The target is the pyocin activator protein PrtN from Pseudomonadota.

Target sequence: MECTTLKTVFLLMAQYDARAVIPIEWVARDFFSHLTADNLVRKISAGAIALPLVRMEDSVRSAKGISLLDLAAYIDRRVEAARKECRQLTGQGGR

Starting nanobody, numbered sequentially along the chain: QVQLVQSGGGLVQAGGSLRLSCAASVRLSNIILIGWYRQAPGKQRELVADIYLQIYISYADSGKGRFTISRDNAKNTVYLQMNRLKPEDTAVYYCHAIPFLEEEPNAWGQGTQVTVSS

Backbone model:
């Protein structure tokens, strides 16, 4: 799907200077501001948010992040589900 | 969960202008897509304008050139400026948001009536 998927990846690449993996702290700050980075990691690990965690470095304290492409796919799934809900409402709304 | 509170609207003569406001209970960055729908009596609710990822703006053909969507991130508010209003623009206008957080439902504002007299 050229328009929607490419648009989302392009916008994220512009926001994150084309990083392949976005630090979890940035994802929390930018898109889940009700959550701390630790809370976001817990929700993802528990399966409450369907985003794969990625280790950013091989260190004693592993830093975590989200693949830019996986974040784009997450956004696209959210939008498609919401648009399907909207189509159902607009098909039924006012009748 | 995200709450959207609308203001603005009312009665205006054809050719007039109105500005609708929609204040969100969260930062606009926490919202994937936010915008405006409208529903005239007996018609389906239709998209008017929206903002995707705070950057990409789209307009439906019915208001293109006359309507402008904008945002104020400091106030977590989205606006719809409607110029050169026509009687055909008469409808209830709804703010709509798709939150980033999966567990939160999509949000709708309470609706505001716009009536354009001929």
């Amino acid at each position: 799907m050229e328009c929607t998927t490419l648009k989302t990846v392009f916008l994220l690449m512009a926001q994150y200077d084309a990083r392949a993996v976005i630090p979890i702290e940035w994802v929390a700050r930018d898109f889940f501001s009700h959550l701390t980075a630790d809370n976001l990691v817990r929700k993802i690990s528990a399966g409450a948010i369907a985003l794969p965690l990625v280790r950013m470095e091989d260190s004693v304290r592993s830093a975590k992040g989200i693949s830019l492409l996986d974040l784009a796919a997450y956004i696209d799934r959210r939008v498609e589900a919401a648009r399907k809900e909207c189509r159902q409402l607009t098909g039924q709304g006012g009748r | 969960q995200v709450q959207l509170v609308q203001s603005g609207g009312g009665l205006v003569q054809a050719g007039g202008s109105l500005r609708l406001s929609c204040a969100a209970s969260v930062r606009l960055s926490n919202i994937i897509l936010i915008g405006w729908y409208r529903q005239a009596p007996g018609k389906q609710r239709e998209l008017v304008a929206d903002i995707y990822l705070q950057i990409y703006i789209s307009y439906a053909d019915s208001g293109k050139g006359r309507f402008t969507i904008s945002r104020d991130n400091a106030k977590n508010t989205v606006y719809l400026q409607m110029n050169r209003l026509k009687p055909e623009d008469t409808a209830v206008y709804y703010c709509h948001a798709i939150p980033f957080l999966e567990e939160e439902p999509n949000a709708w504002g309470q609706g505001t009536q716009v009536t354009v007299s001929s």

All structures and outcomes here are model predictions, and none has been checked by experiment.

## Round 1: E104F

With E104F in place, the target is predicted to be engaged about as well as by the starting design, which remains the reference. Glutamate and phenylalanine at this CDR3 position both only graze target H34 and R78, which may be why trading a charge for a ring matters so little.

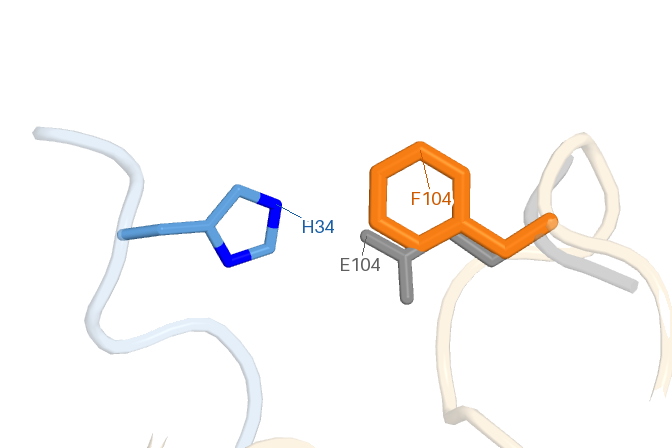
E104F is shown beside target H34, with the old side chain gray, the new one orange and target residues blue. Throughout, dashed lines are the polar contacts of just the one model drawn; the description keeps to bonds found in a majority of the models.

## Round 2: Y52W + F100Y

For this binder, Y52W + F100Y is predicted to hinder binding and is dropped. In the reference, CDR2's Y52 rests against target K7, L11 and I75 and hydrogen-bonds to T8, while CDR3's F100 sits among target F31, F32 and I75. The variant cannot be placed reliably. Both side chains grow, so either could crowd its site.

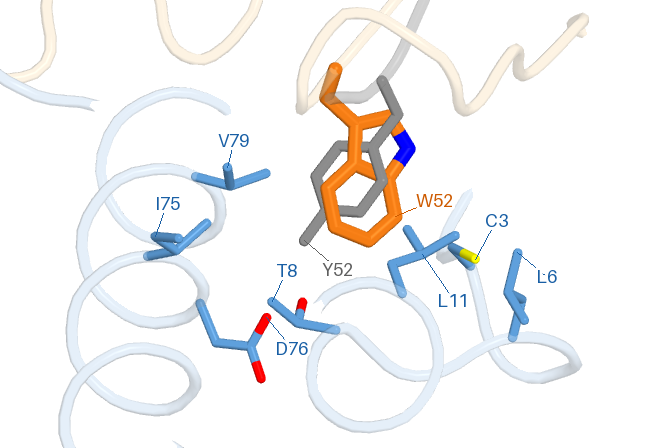
Y52W is shown with target residues including T8, L11 and I75.

## Round 3: S58T

According to the prediction, the S58T variant binds much like the reference, which stays. Neither serine nor threonine at this CDR2 position makes lasting contact with the target, so the extra methyl group probably has nothing to act on.

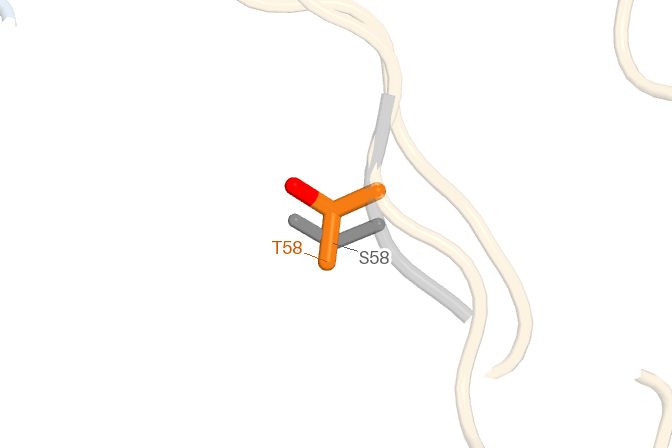
S58T is shown with no target residue close enough to draw.

## Round 4: Y56F + F100Q

In the Y56F + F100Q variant, predicted recognition of the target is poorer than in the reference, and the pair is discarded. CDR2's Y56 ordinarily leans on target K7, but the variant has no dependable binding arrangement. A polar glutamine seems ill suited to the hydrophobic patch of target F31, F32 and I75, although Y56F cannot be excluded as a cause.

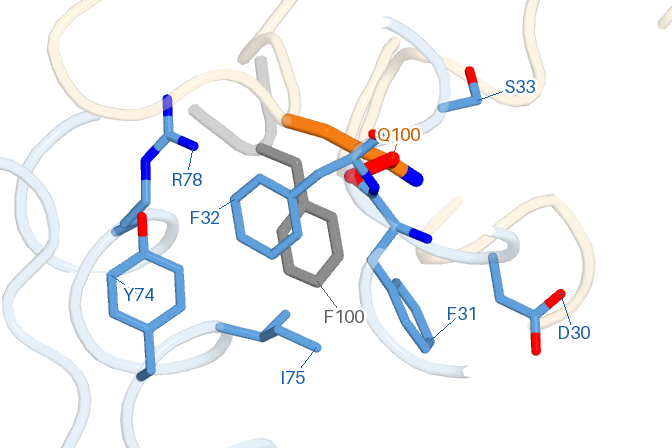
F100Q is shown with target residues including F31, F32 and I75.

## Round 5: F100I + E104F

What F100I + E104F produces is tighter predicted binding, and this becomes the reference. Binder I100 keeps target F31 and F32, trades I75 for packing on Y74, and adds a backbone hydrogen bond to R78 alongside the one to Y74. Binder F104 merely brushes target R78, and binder E102 loses its bond to the target's A50 backbone.

Since E104F alone was neutral, the gain probably comes from isoleucine, alone or in concert with F104. It preserves the hydrophobic character while apparently letting the loop settle differently.

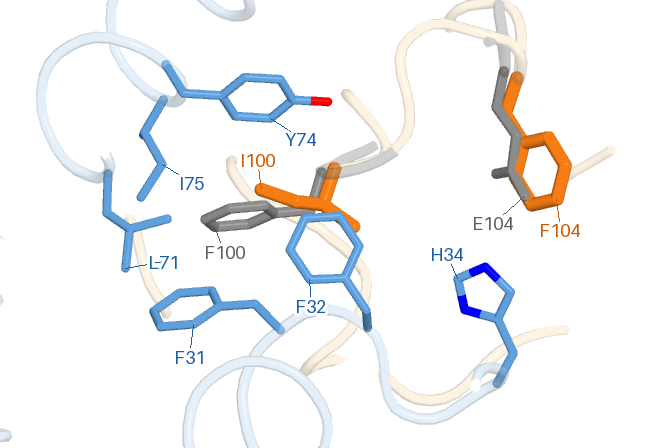
F100I + E104F is shown with target residues including F31, F32, H34 and Y74.

## Round 6: L53Q

With L53Q in place, the target is predicted to be engaged worse than by the reference, so leucine stays. This CDR2 residue lies against target L11 and I75, and with glutamine the model finds no convincing complex. Those hydrocarbon side chains offer an amide no hydrogen-bonding partner, a likely reason for the loss.

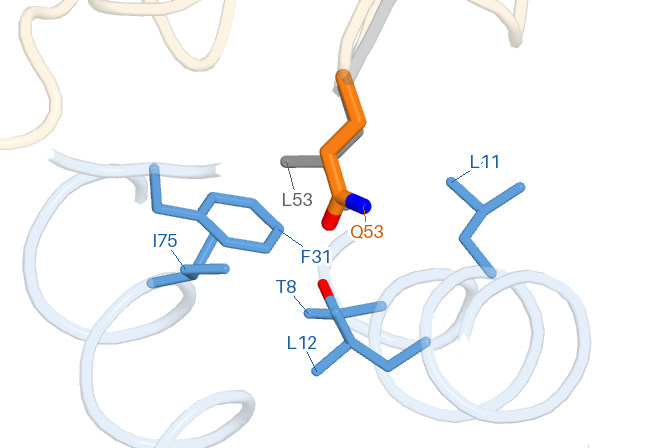
L53Q is shown with target residues including L11, F31 and I75.

## Round 7: S29Y

For this binder, S29Y is expected to hinder binding and is set aside. In the reference, CDR1's S29 only skims target D30, F31 and S33, yet tyrosine leaves the binder's placement uncertain. Such light contacts do not explain the loss; the ring may lack room or disturb the loop.

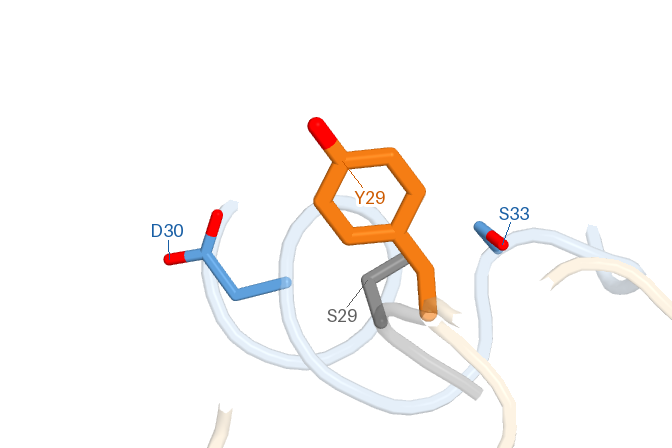
S29Y is shown near target D30 and S33.

## Round 8: I98V + E102S

According to the prediction, the I98V + E102S variant binds about as well as the reference and is not adopted. In CDR3, V98 still packs against target R78 and A82. Binder S102 gives up glutamate's packing on target Y74 and R78 but makes a backbone hydrogen bond to Y74. The backbone bond to target R78 passes from binder I100 to F104, so gains and losses may cancel.

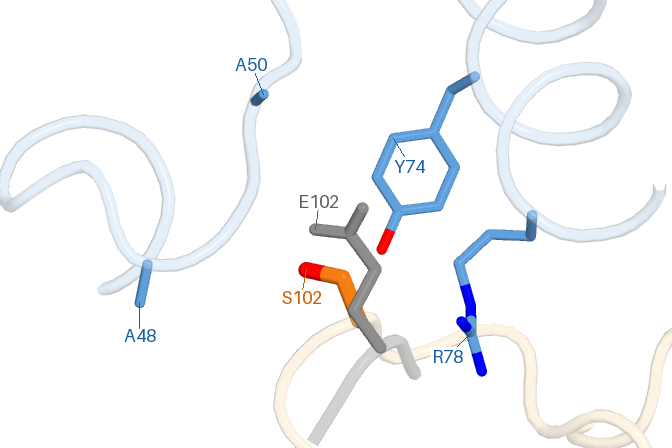
E102S is shown with target A48, A50, Y74 and R78.

## Round 9: Y52F + I100F

In the Y52F + I100F variant, predicted recognition is greatly improved over the reference, and both changes carry forward. Binder F52 retains packing on target K7, T8, L11 and I75 while losing the hydrogen bond to T8. Binder F100 returns to target I75 and gives up the backbone bond to R78. Elsewhere, binder I98 gains target V79 and binder Q44 leaves T90.

This design differs from the neutral round 1 variant only by Y52F, which points to removal of the hydroxyl as the benefit. A polar group in a largely hydrophobic site can cost more in shed water than its hydrogen bond repays.

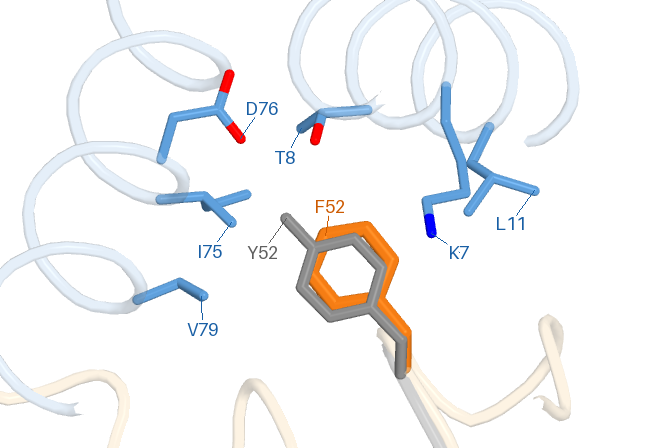
Y52F is shown with target residues including K7, T8, L11 and I75.

## Round 10: I55L + E103D

What I55L + E103D produces is essentially unaltered predicted binding, so the reference stands. CDR2's L55 still covers target L11, and CDR3's D103 keeps the salt bridge to target K43. Both changes preserve the local chemistry. New contacts from binder Q44, F100 and L101 to target T90, R78 and K43, respectively, bring no clear benefit.

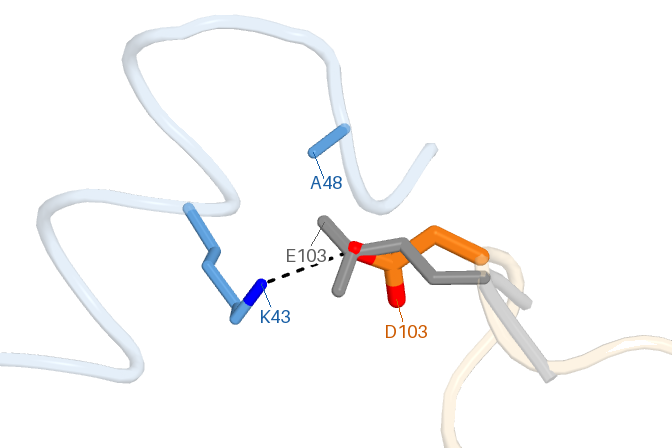
E103D is shown with target K43 and A48.

## Round 11: F52Y + L101F

With F52Y + L101F in place, the target is predicted to be engaged worse than by the reference, and neither change is kept. Binder Y52 hydrogen-bonds to target T8 and D76, while CDR3's F101 adds target K43 to leucine's partners F32, H34 and I49. Binder E102 gains a hydrogen bond to target Y74, but binder L53 loses I75.

More contacts need not mean a better design. The result fits the hydroxyl penalty inferred in round 9, though L101F may contribute.

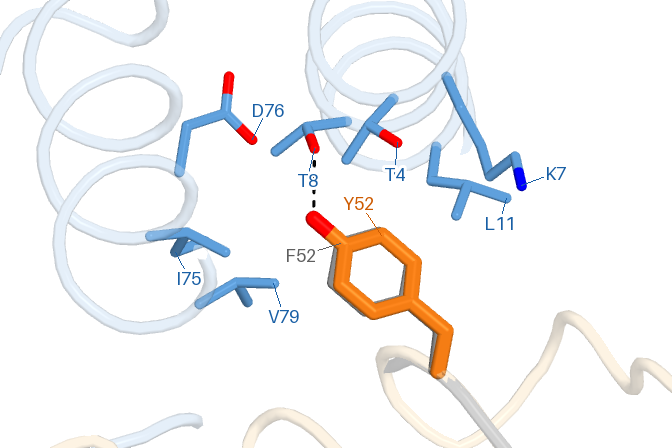
F52Y is shown with target residues including T8, L11, I75 and D76.

## Round 12: L33F + I98T

For this binder, L33F + I98T is predicted to hinder binding severely and is dropped. In the reference, CDR1's L33 just reaches target V79, and binder I98 lies across target R78, V79 and A82. The variant yields no trustworthy complex. Added bulk at 33 or added polarity at 98 could be responsible.

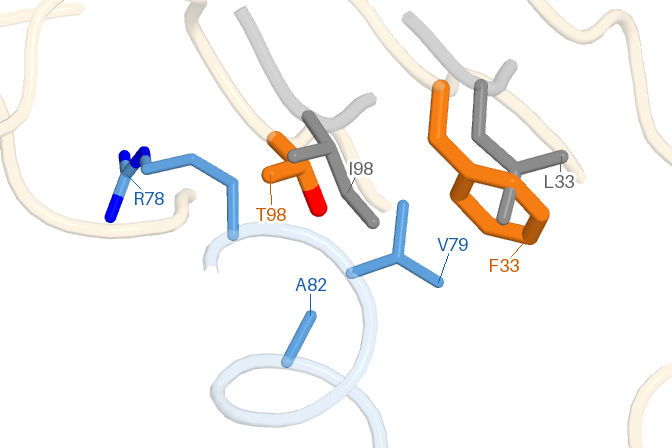
L33F + I98T is shown with target R78, V79 and A82.

## Round 13: I32V

According to the prediction, the I32V variant binds far worse than the reference, so isoleucine stays. CDR1's I32 nestles against target I75 and R78. Valine is only one carbon smaller, yet the model can no longer position the binder with confidence, suggesting that this spot needs a close fit.

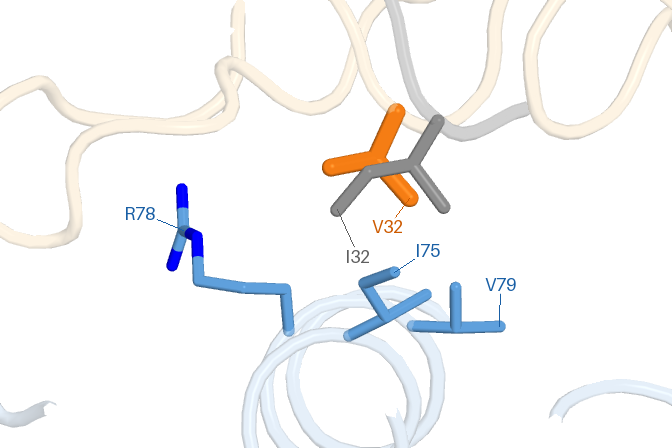
I32V is shown with target I75, R78 and V79.

## Round 14: F100W

In the F100W variant, predicted recognition is far poorer than in the reference, and the change is discarded. Phenylalanine fits among target F31, F32 and I75, with its backbone bonded to Y74, whereas tryptophan gives no reliable arrangement. The site accepts phenylalanine and isoleucine, so the double ring is probably too large.

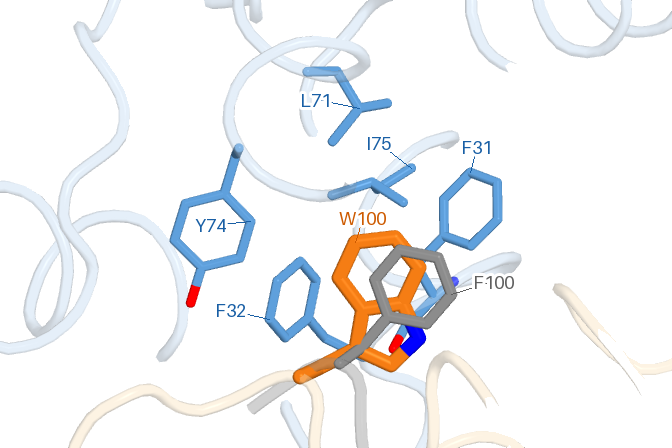
F100W is shown with target F31, F32, L71, Y74 and I75.

## Round 15: F100V + E103M

What F100V + E103M produces is much weaker predicted binding, leaving the reference unchanged. No well-defined complex emerges. Valine may underfill the space beside target F31 and F32, and uncharged methionine cannot form the salt bridge to target K43. Their separate costs are unknown.

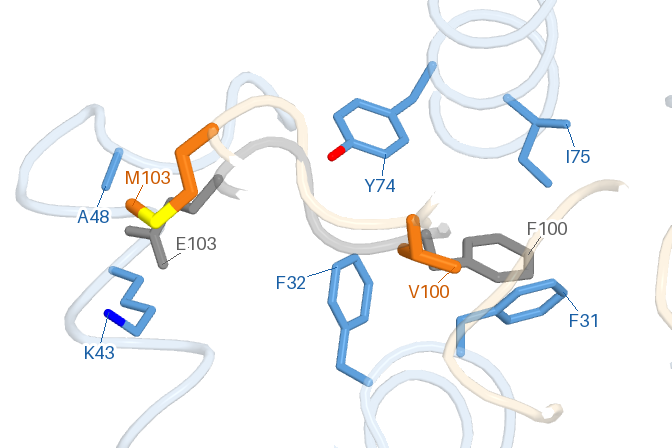
F100V + E103M is shown with target residues including F31, F32 and K43.

## Round 16: N30F + E102I

With N30F + E102I in place, the target is predicted to be engaged far worse than by the reference, and the pair is dropped. CDR1's N30 normally hydrogen-bonds to the side chain and backbone of target S33. Binder E102 bonds to target A50 and Y74 and packs on Y74 and R78. The variant's placement is unresolved, and losing either polar side chain could be the cause.

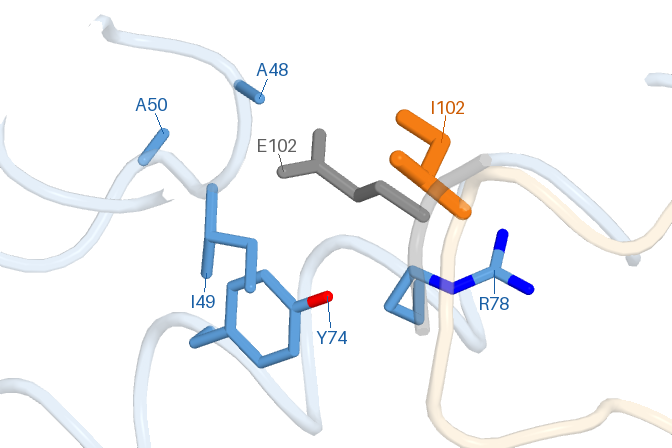
E102I is shown with target residues including A50, Y74 and R78.

## Round 17: L101N

For this binder, L101N is predicted to help binding greatly and becomes the reference. Asparagine keeps leucine's packing on target F32 and H34, releases I49 and adds a hydrogen bond to H34. Binder N30, E102 and E103 gain packing on target F31, I49 and K43, respectively. Unlike at position 53, the amide has a polar partner here, which may help seat the whole loop.

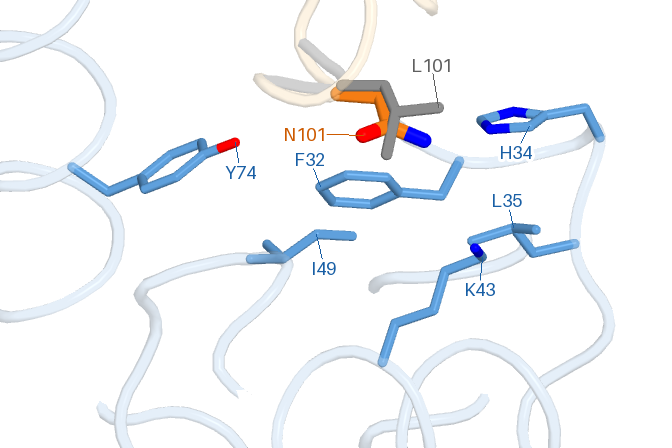
L101N is shown with target residues including F32, H34 and I49.

## What the predictions favor

The best design overall carries Y52F + L101N + E104F and is predicted to bind far better than the start, with a confidently modelled interface.

Final sequence: QVQLVQSGGGLVQAGGSLRLSCAASVRLSNIILIGWYRQAPGKQRELVADIFLQIYISYADSGKGRFTISRDNAKNTVYLQMNRLKPEDTAVYYCHAIPFNEEFPNAWGQGTQVTVSS

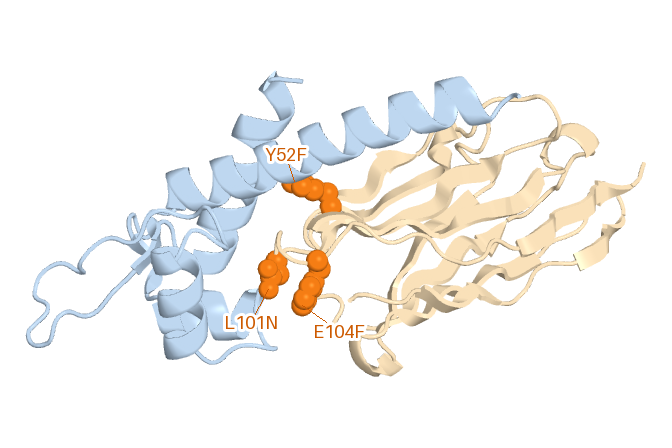
The final complex shows the target in pale blue, the binder in pale orange and side chains that differ from the start as orange spheres.

The predictions favor closely fitted hydrophobic side chains around target L11, F31, F32 and I75. On the binder, that means isoleucine at 32, phenylalanine at 52, leucine at 53, and phenylalanine or, in the one background tried, isoleucine at 100. Isoleucine or valine at 98 and isoleucine or leucine at 55 extend this surface.

Polar groups are favored where the target offers a suitable partner: binder N101 with target H34, and probably binder N30 with target S33 and an acid at binder 103 with target K43. Binder positions 58 and 104 tolerate the changes tried.

The predictions argue against shortening binder I32, putting tyrosine at 29, adding polarity at 52 or 53, and placing tryptophan at 100.